# Stepwise substitution of a nanobody against a *Legionella* sensory histidine-kinase / response regulator

The target was a sensory histidine-kinase / response regulator from *Legionella*, and the binder was a nanobody.

Target sequence: MENNQGKRSSDALENKPDLLNLANFPLLNEQAGLNTANSKSVLAEMLTIMVNDSLPNDLARMKEAHDLNDWESTQNIAHKIKGGAVYLGTVRLKMACQHLEHYWKSGHSELLEPLYQQVITVINDSLEAMNDWLEKHG

Starting nanobody, the first template, numbered sequentially along the chain: EVQLVESGGGLVQPGGSLRLSCAASGGDDGGDFWGWFRQAPGKEREFVAAIFVEGGGGAYADSVKGRFTISADNSKNTAYLQMNSLKPEDTAVYYCAKNDDDGDLDWGQGTLVTVSS

Predicted structure:
């Protein structure tokens, strides 16, 4: 009782360290991507578009918005990336983008920078995982 | 959260063409992923086509590759499916899908395409 550090702010921020710990989410869940694509050849096409066009462009746009301290645009781009990630089974990428977007929407600012840096890291790791998958199955 | 309305379905003879449209409203237009799916009676819903970037290439199911073309006009928050060289096996209810703000898939009500001689 006396060591209570107060109530949690909201359900979206249940545990701040957990927002920055995505190790439990895979970079690419093949079965989740196959549930959408119905075949490995279609999944390969979808991943190819993501790796060669969509994600590199979004990464550049996100870095540019961040350099301008434009958090609204930064999280809007994260929202776009999340949309593709849901279809592809890039689960860690989905979660990284969602955490930044929801945190910004909560009105808090303390964790925006570390959440952004997490998104950047996970984008690069996801690109590597998708390329590895494509080399095996493409 | 995102409202999706498909249109353009109908009855067409084999070898014919149709163009489907999907208009989205109420959602964020930040370049969300667009998908087309279809469901024939008694079958599971299956993937047809997807597009990530306006003006970019699409991904297609093998059964429709070369015959169908997905496109998007983000200024109108609309996606399209041009269907050429239609076959009886393309008969289905066609649905578009788009992610909402929470990352869940939202689906339209569907538009019926019937390909019959």
């Amino acid at each position: 009782m006396e060591n209570n550090q107060g109530k949690r702010s909201s359900d979206a921020l249940e545990n701040k360290p957990d927002l920055l710990n995505l190790a439990n989410f895979p970079l690419l869940n093949e079965q989740a991507g196959l549930n959408t694509a119905n075949s490995k050849s279609v999944l390969a096409e979808m991943l190819t578009i993501m790796v060669n066009d969509s994600l590199p462009n979004d990464l550049a746009r996100m870095k540019e918005a961040h350099d301008l301290n434009d958090w609204e645009s930064t999280q809007n781009i994260a929202h776009k990336i999340k949309g593709g990630a849901v279809y592809l089974g890039t689960v860690r990428l989905k979660m990284a983008c969602q955490h930044l977007e929801h945190y910004w929407k909560s009105g808090h600012s303390e964790l925006l920078e570390p959440l952004y840096q997490q998104v950047i890291t996970v984008i690069n790791d996801s690109l590597e995982a998708m390329n590895d998958w494509l080399e095996k199955h493409g | 959260e995102v409202q999706l309305v498909e249109s353009g379905g109908g009855l067409v003879q084999p070898g014919g063409s149709l163009r489907l449209s999907c208009a989205a409203s109420g959602g964020d237009d930040g370049g969300d992923f667009w998908g087309w799916f279809r469901q024939a009676p008694g079958k599971e819903r299956e993937f047809v086509a997807a597009i990530f970037v306006e003006g970019g290439g699409g991904a297609y199911a093998d059964s429709v590759k070369g015959r169908f073309t997905i496109s998007a006009d983000n200024s109108k928050n609309t996606a399209y499916l041009q269907m050429n060289s239609l076959k009886p096996e393309d008969t289905a209810v066609y649905y578009c899908a788009k992610n909402d703000d929470d990352g869940d898939l939202d689906w339209g009500q569907g538009t019926l395409v019937t390909v019959s001689s």

The structures and the binding outcomes were both computed, not measured, so every effect on binding described below is a prediction.

## 1. G58T

Consider G58T, in the CDR2 loop of the binder. In the template, G58 made only slight contact with target I49. The substitution replaced a residue without a side chain by a small, branched, polar one.

It was predicted to hurt binding to the target, and the template was kept. The model gave no dependable placement for T58, so its contacts could not be read. The added bulk may have been poorly accommodated beside I49.

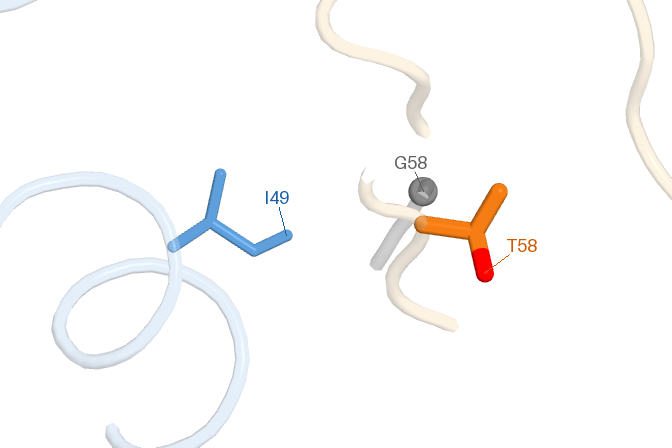
Close-up of G58T, with the old side chain in gray, the new one in orange and target residue I49 in blue. Dashes in these pictures mark polar contacts in a single prediction; the discussion ignores those that don't recur across predictions.

## 2. D32E and N99L

This mutant carried two substitutions. Binder D32, in CDR1, lay at the edge of target K80 with little contact. Binder N99, in CDR3, used its side chain to hydrogen-bond to the backbone of target G83, and it also contacted G83 and V86.

Mutant against template: predicted worse. The template stayed as it was. Neither new side chain was positioned with confidence. Leucine cannot form the hydrogen bond that N99 made, which may have contributed, but the two changes were not separated and neither can be assigned the loss.

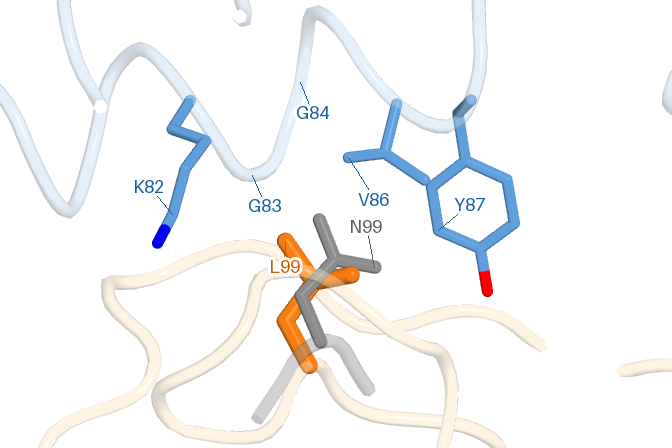
Close-up of N99L with target residues K82, G83, G84, V86 and Y87.

## 3. D32K

Here D32 was changed alone, to lysine. The aspartate touched target K80 only lightly, but its negative charge lay near a positive one.

The D32K mutant was expected to lose affinity for the target, and it was not carried forward. K32 had no reliable modelled position. The likely reason is charge: lysine places a second positive group near K80, where the aspartate had offered an opposite one.

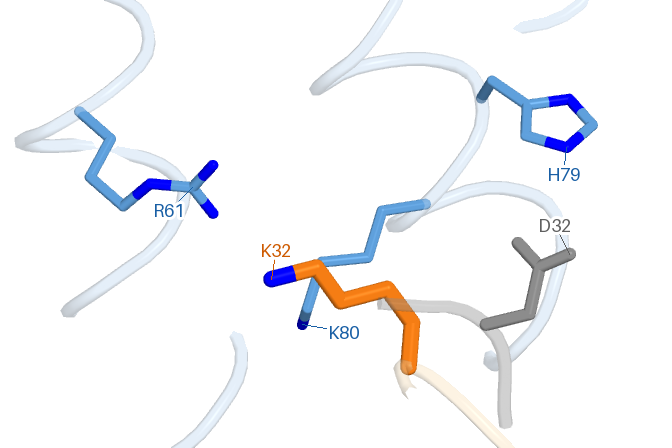
Close-up of D32K, laid onto the earlier design's pose, with target residues R61, H79 and K80.

## 4. F52Y and L105A

Two substitutions were again combined. Binder F52, in CDR2, was a broad hydrophobic contact, reaching target M46, I49, S54, G84 and L88. Binder L105, in CDR3, rested against target Y87.

Together, F52Y and L105A were predicted to hurt binding, and the template was retained. The model settled on no trustworthy pose for either residue. Tyrosine adds a polar hydroxyl to a largely hydrophobic contact, while alanine removes most of the leucine side chain. Either could have mattered, and the mutant does not show which.

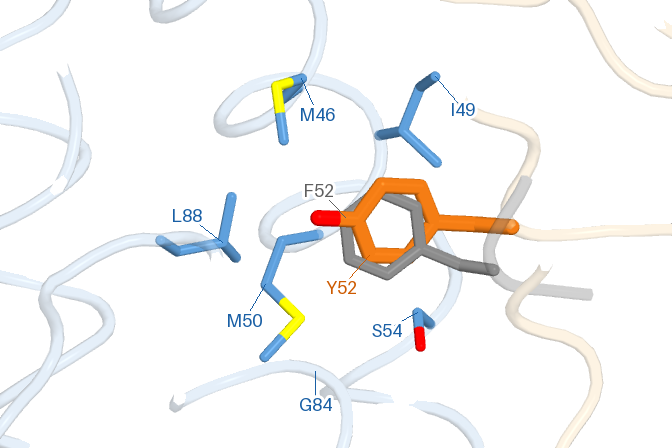
Close-up of F52Y with target residues M46, I49, M50, S54, G84 and L88.

## 5. G31D

G31, in CDR1 of the binder, made marginal contact with target K80. The substitution introduced a negatively charged side chain.

Mutant against template: predicted equivalent. The template did not change. D31 formed a salt bridge with target R61 and contacted K80. Elsewhere, binder F33 gained contact with target G83, and the backbone of binder F52 hydrogen-bonded to K80. The new contacts suit the charges involved, yet they do not explain why no gain was predicted.

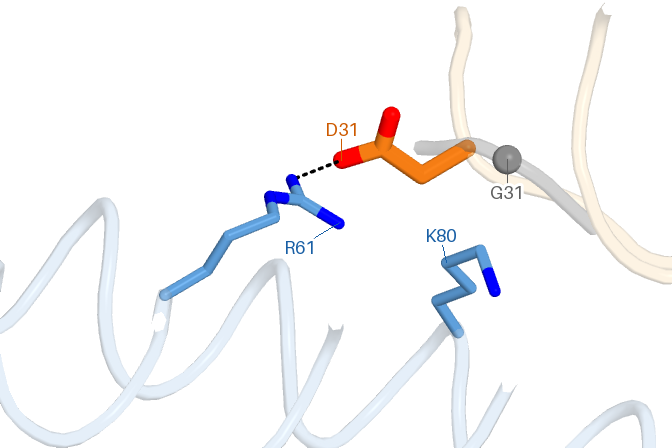
Close-up of G31D with target residues R61 and K80.

## 6. D28E

Binder D28, near the start of CDR1, grazed target H79. Glutamate kept the negative charge on a slightly longer side chain.

The D28E mutant was expected to keep the affinity of the template, which therefore stood. E28 made a slight contact with target K105 in place of the one with H79. With the charge unchanged and contact still marginal, a neutral result is unsurprising.

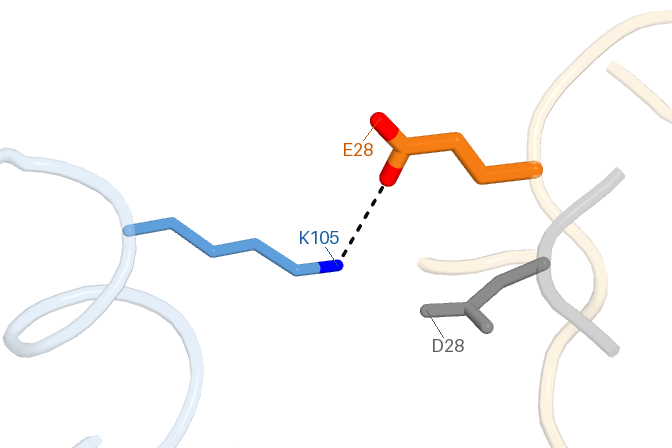
Close-up of D28E, with the old binder laid onto the new pose, and target residue K105.

## 7. G57I

Consider G57I, in CDR2. The glycine had only a faint contact with target I49, and isoleucine offered a much larger hydrophobic side chain.

The substitution was not predicted to change binding to the target, and the template was left alone. I57 still made no more than slight contact with I49. The added hydrophobic surface apparently found little of the target to cover.

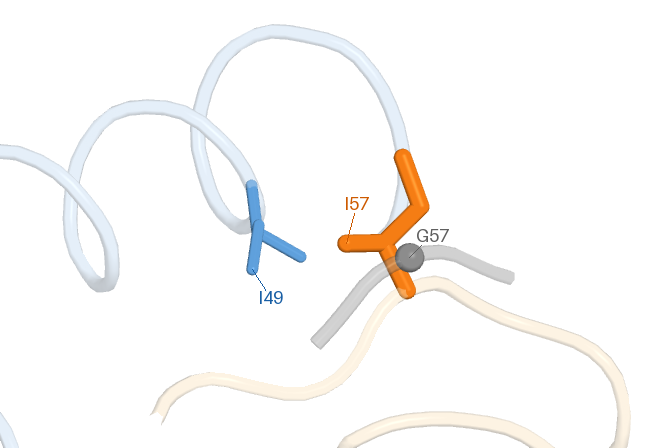
Close-up of G57I with target residue I49.

## 8. A59G

Binder A59, at the end of CDR2, contacted target E45 and M46. Glycine removed its methyl group.

Mutant against template: predicted worse. The substitution was dropped. G59 was not modelled with confidence, so no replacement contacts could be listed. Losing even this small side chain probably cost some of the contact with E45 and M46.

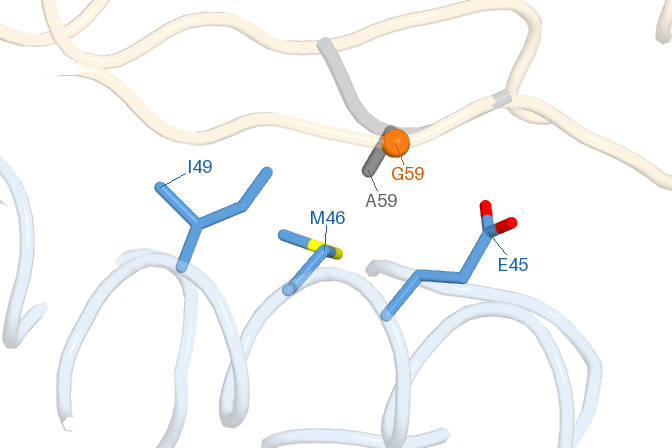
Close-up of A59G, laid onto the earlier design's pose, with target residues E45, M46 and I49.

## 9. F33W

Binder F33, in CDR1, lay against target M46, G84 and Y87. Tryptophan kept the aromatic character and increased the size.

The F33W mutant was expected to keep the affinity of the template, and F33 was retained. W33 contacted target M50, G83, G84, Y87 and L88, but no longer M46. The wider set of contacts brought no predicted benefit, and the contacts alone do not say why.

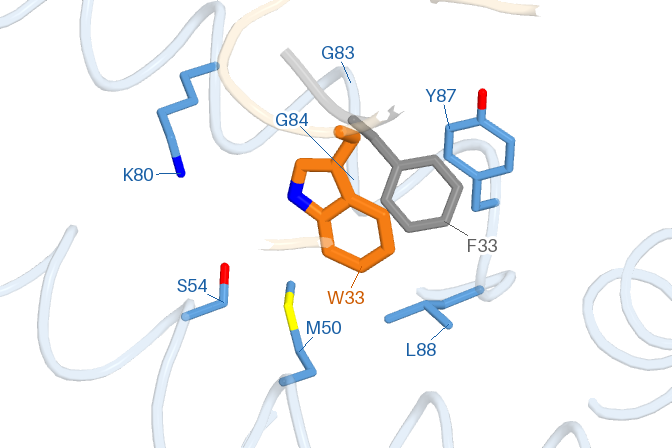
Close-up of F33W with target residues M50, S54, K80, G83, G84, Y87 and L88.

## 10. G35Q

Consider G35Q, at the end of CDR1. The glycine had no steady contact with the target, and glutamine brought a long polar side chain.

The substitution was not predicted to change binding to the target, and the template was carried on unaltered. Q35 both hydrogen-bonded to target Y87 and lay against it. Why these additions gave no predicted gain is not evident from the contacts.

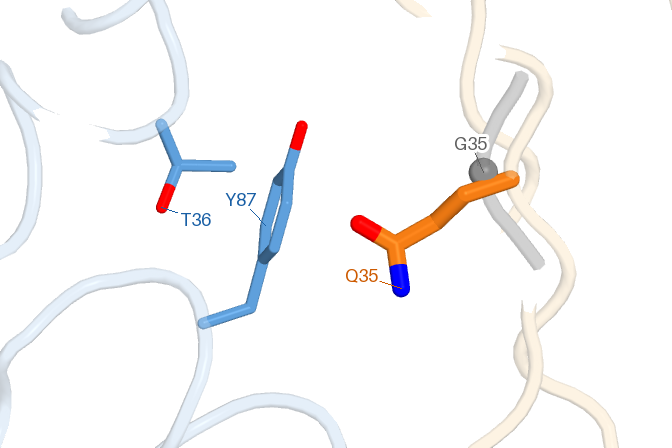
Close-up of G35Q with target residues T36 and Y87.

## 11. D28R and G57K

This mutant changed two positions seen before. Binder D28 still touched target H79 lightly, and binder G57 did the same with target I49. Both substitutions introduced positive charge.

Mutant against template: predicted better. Both substitutions entered the template. R28 formed a salt bridge with target E101, hydrogen-bonded to Q75 and N76, and contacted H79, E101 and K105, although K105 placed a like charge nearby. K57 now lay against I49, and binder F33 gained contact with target G83. The attraction between R28 and acidic E101 probably suited this site, but the pair was not separated, so the credit remains shared.

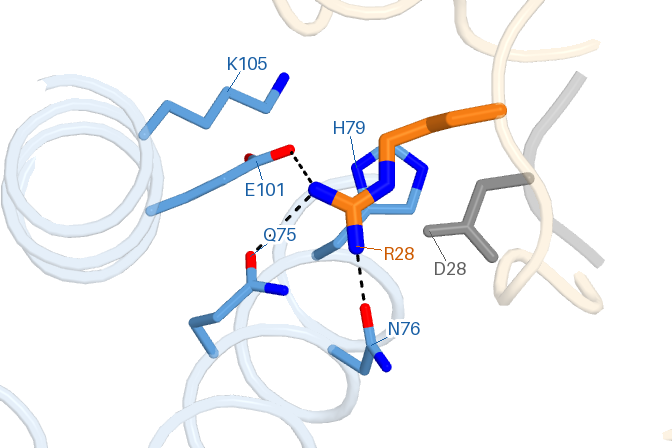
Close-up of D28R with target residues Q75, N76, H79, E101 and K105.

## 12. F33V

In the current template, binder F33 contacted target G83, G84 and Y87. Valine kept the hydrophobic character but was much smaller and not aromatic.

The F33V mutant was expected to gain affinity for the target, by a large margin, and it became the template. V33 kept the same three contacts, so they do not account for the gain. Elsewhere, binder D32 hydrogen-bonded to target S54, and binder E54 formed a salt bridge with target R61 despite a like charge close by on D58. Contacts from binder F52 to L88 and from A59 to E45 were lost. The new E54 salt bridge may have contributed.

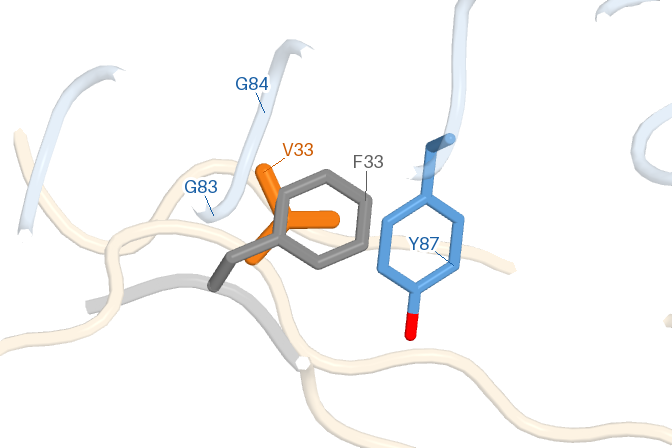
Close-up of F33V with target residues G83, G84 and Y87.

## 13. F52V

Consider F52V, in CDR2. In this template, F52 contacted target M46, I49 and S54. Valine was smaller and lacked the aromatic ring.

The substitution was predicted to hurt binding to the target severely, and F52 was kept. V52 retained only slight contact with S54 and K80. Binder D32 lost its salt bridge with K80 and its hydrogen bond to S54. Binder A50 gained contact with Y87, A59 with E45, and D62 a hydrogen bond to S41. Valine was probably too small to hold the hydrophobic contact with M46 and I49.

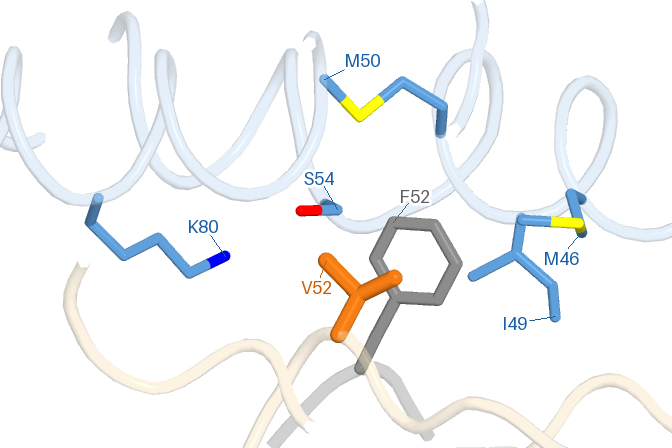
Close-up of F52V with target residues M46, I49, M50, S54 and K80.

## 14. A50F

Binder A50, at the start of CDR2, made marginal contact with target M46. Phenylalanine added a large aromatic side chain.

Mutant against template: predicted worse. The template was unchanged. F50 did contact M46 and Y87, and binder F47 gained T36. However, binder F52 lost M46, and the backbone hydrogen bond from binder Y60 to target E45 disappeared. The extra bulk probably disturbed neighbours that were already making useful contacts.

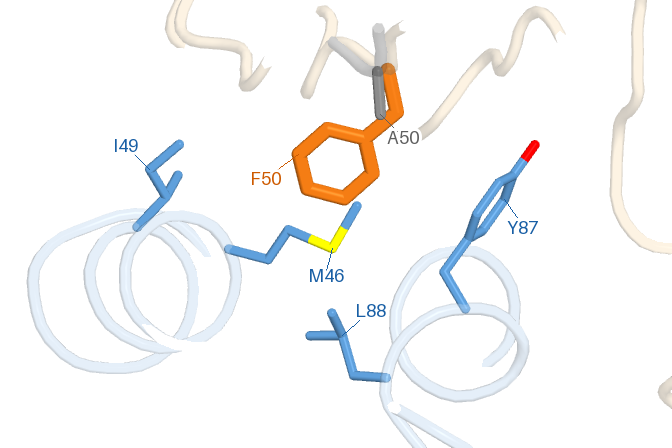
Close-up of A50F with target residues M46, I49, Y87 and L88.

## 15. F52I

Position 52 was changed again, now to isoleucine. As before, the template's F52 contacted target M46, I49 and S54.

The F52I mutant was expected to lose affinity for the target, and it was not adopted. I52 kept none of those contacts, making only a backbone hydrogen bond to K80. D32 again lost its interactions with K80 and S54, while A50, V53 and A59 of the binder gained contact with Y87, S54 and E45 respectively. An aliphatic side chain, even one larger than valine, apparently did not replace the aromatic ring.

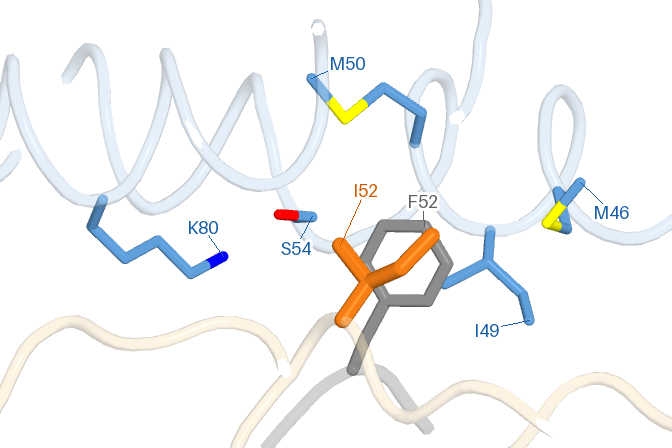
Close-up of F52I with target residues M46, I49, M50, S54 and K80.

## 16. G55V

Consider G55V, in CDR2. The glycine only brushed target D53, and valine added a compact hydrophobic side chain.

The substitution was predicted to help binding to the target, and it was carried into the template. V55 made fuller contact with D53, as did binder K57. The hydrogen bond from D32 to S54 and the contact between F52 and S54 were lost. The approach of positively charged K57 to acidic D53 may have outweighed those losses.

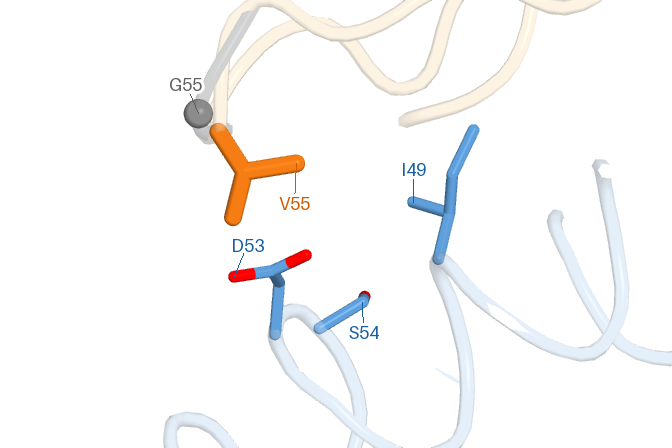
Close-up of G55V with target residues I49, D53 and S54.

## The final design

The best design overall combined D28R, G57K, F33V and G55V, and its predicted improvement over the starting nanobody was large.

Final nanobody: EVQLVESGGGLVQPGGSLRLSCAASGGRDGGDVWGWFRQAPGKEREFVAAIFVEVGKGAYADSVKGRFTISADNSKNTAYLQMNSLKPEDTAVYYCAKNDDDGDLDWGQGTLVTVSS

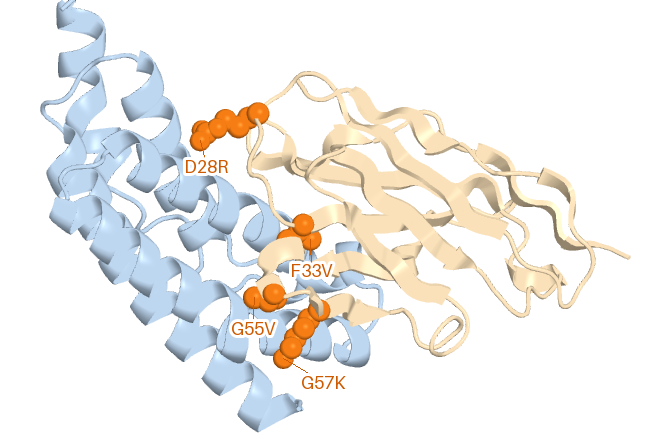
The whole final complex, with the target in pale blue, the binder in pale orange and the side chains that differ from the start as orange spheres.

## What this target wants from a binder

The predictions favored a hydrophobic centre surrounded by well-matched charges. At position 52, phenylalanine was the side chain to keep: valine and isoleucine were both predicted to be worse, while tyrosine was tried only alongside L105A and remains unresolved. At position 33, compact valine was strongly favored over phenylalanine, whereas tryptophan had offered no advantage in an earlier template.

Around this centre, the target presented both acids and bases. Arginine at 28 faced E101 and lysine at 57 approached D53. They were favored as a pair, while glutamate at 28 and isoleucine at 57 had each been neutral. Position 32 favored aspartate over lysine near K80, and binder E54 bridged both R61 and K80 in the final model. Valine at 55 was favored over glycine beside D53.

The predictions advised against bulk at positions 50 and 58, and against trimming A59. N99 and L105 kept contacts with the target in the final model, but each was changed only in combination, so their individual importance is unproven. Finally, G31D and G35Q gained contacts without a predicted benefit: an added interaction was not, by itself, a reason to expect tighter binding.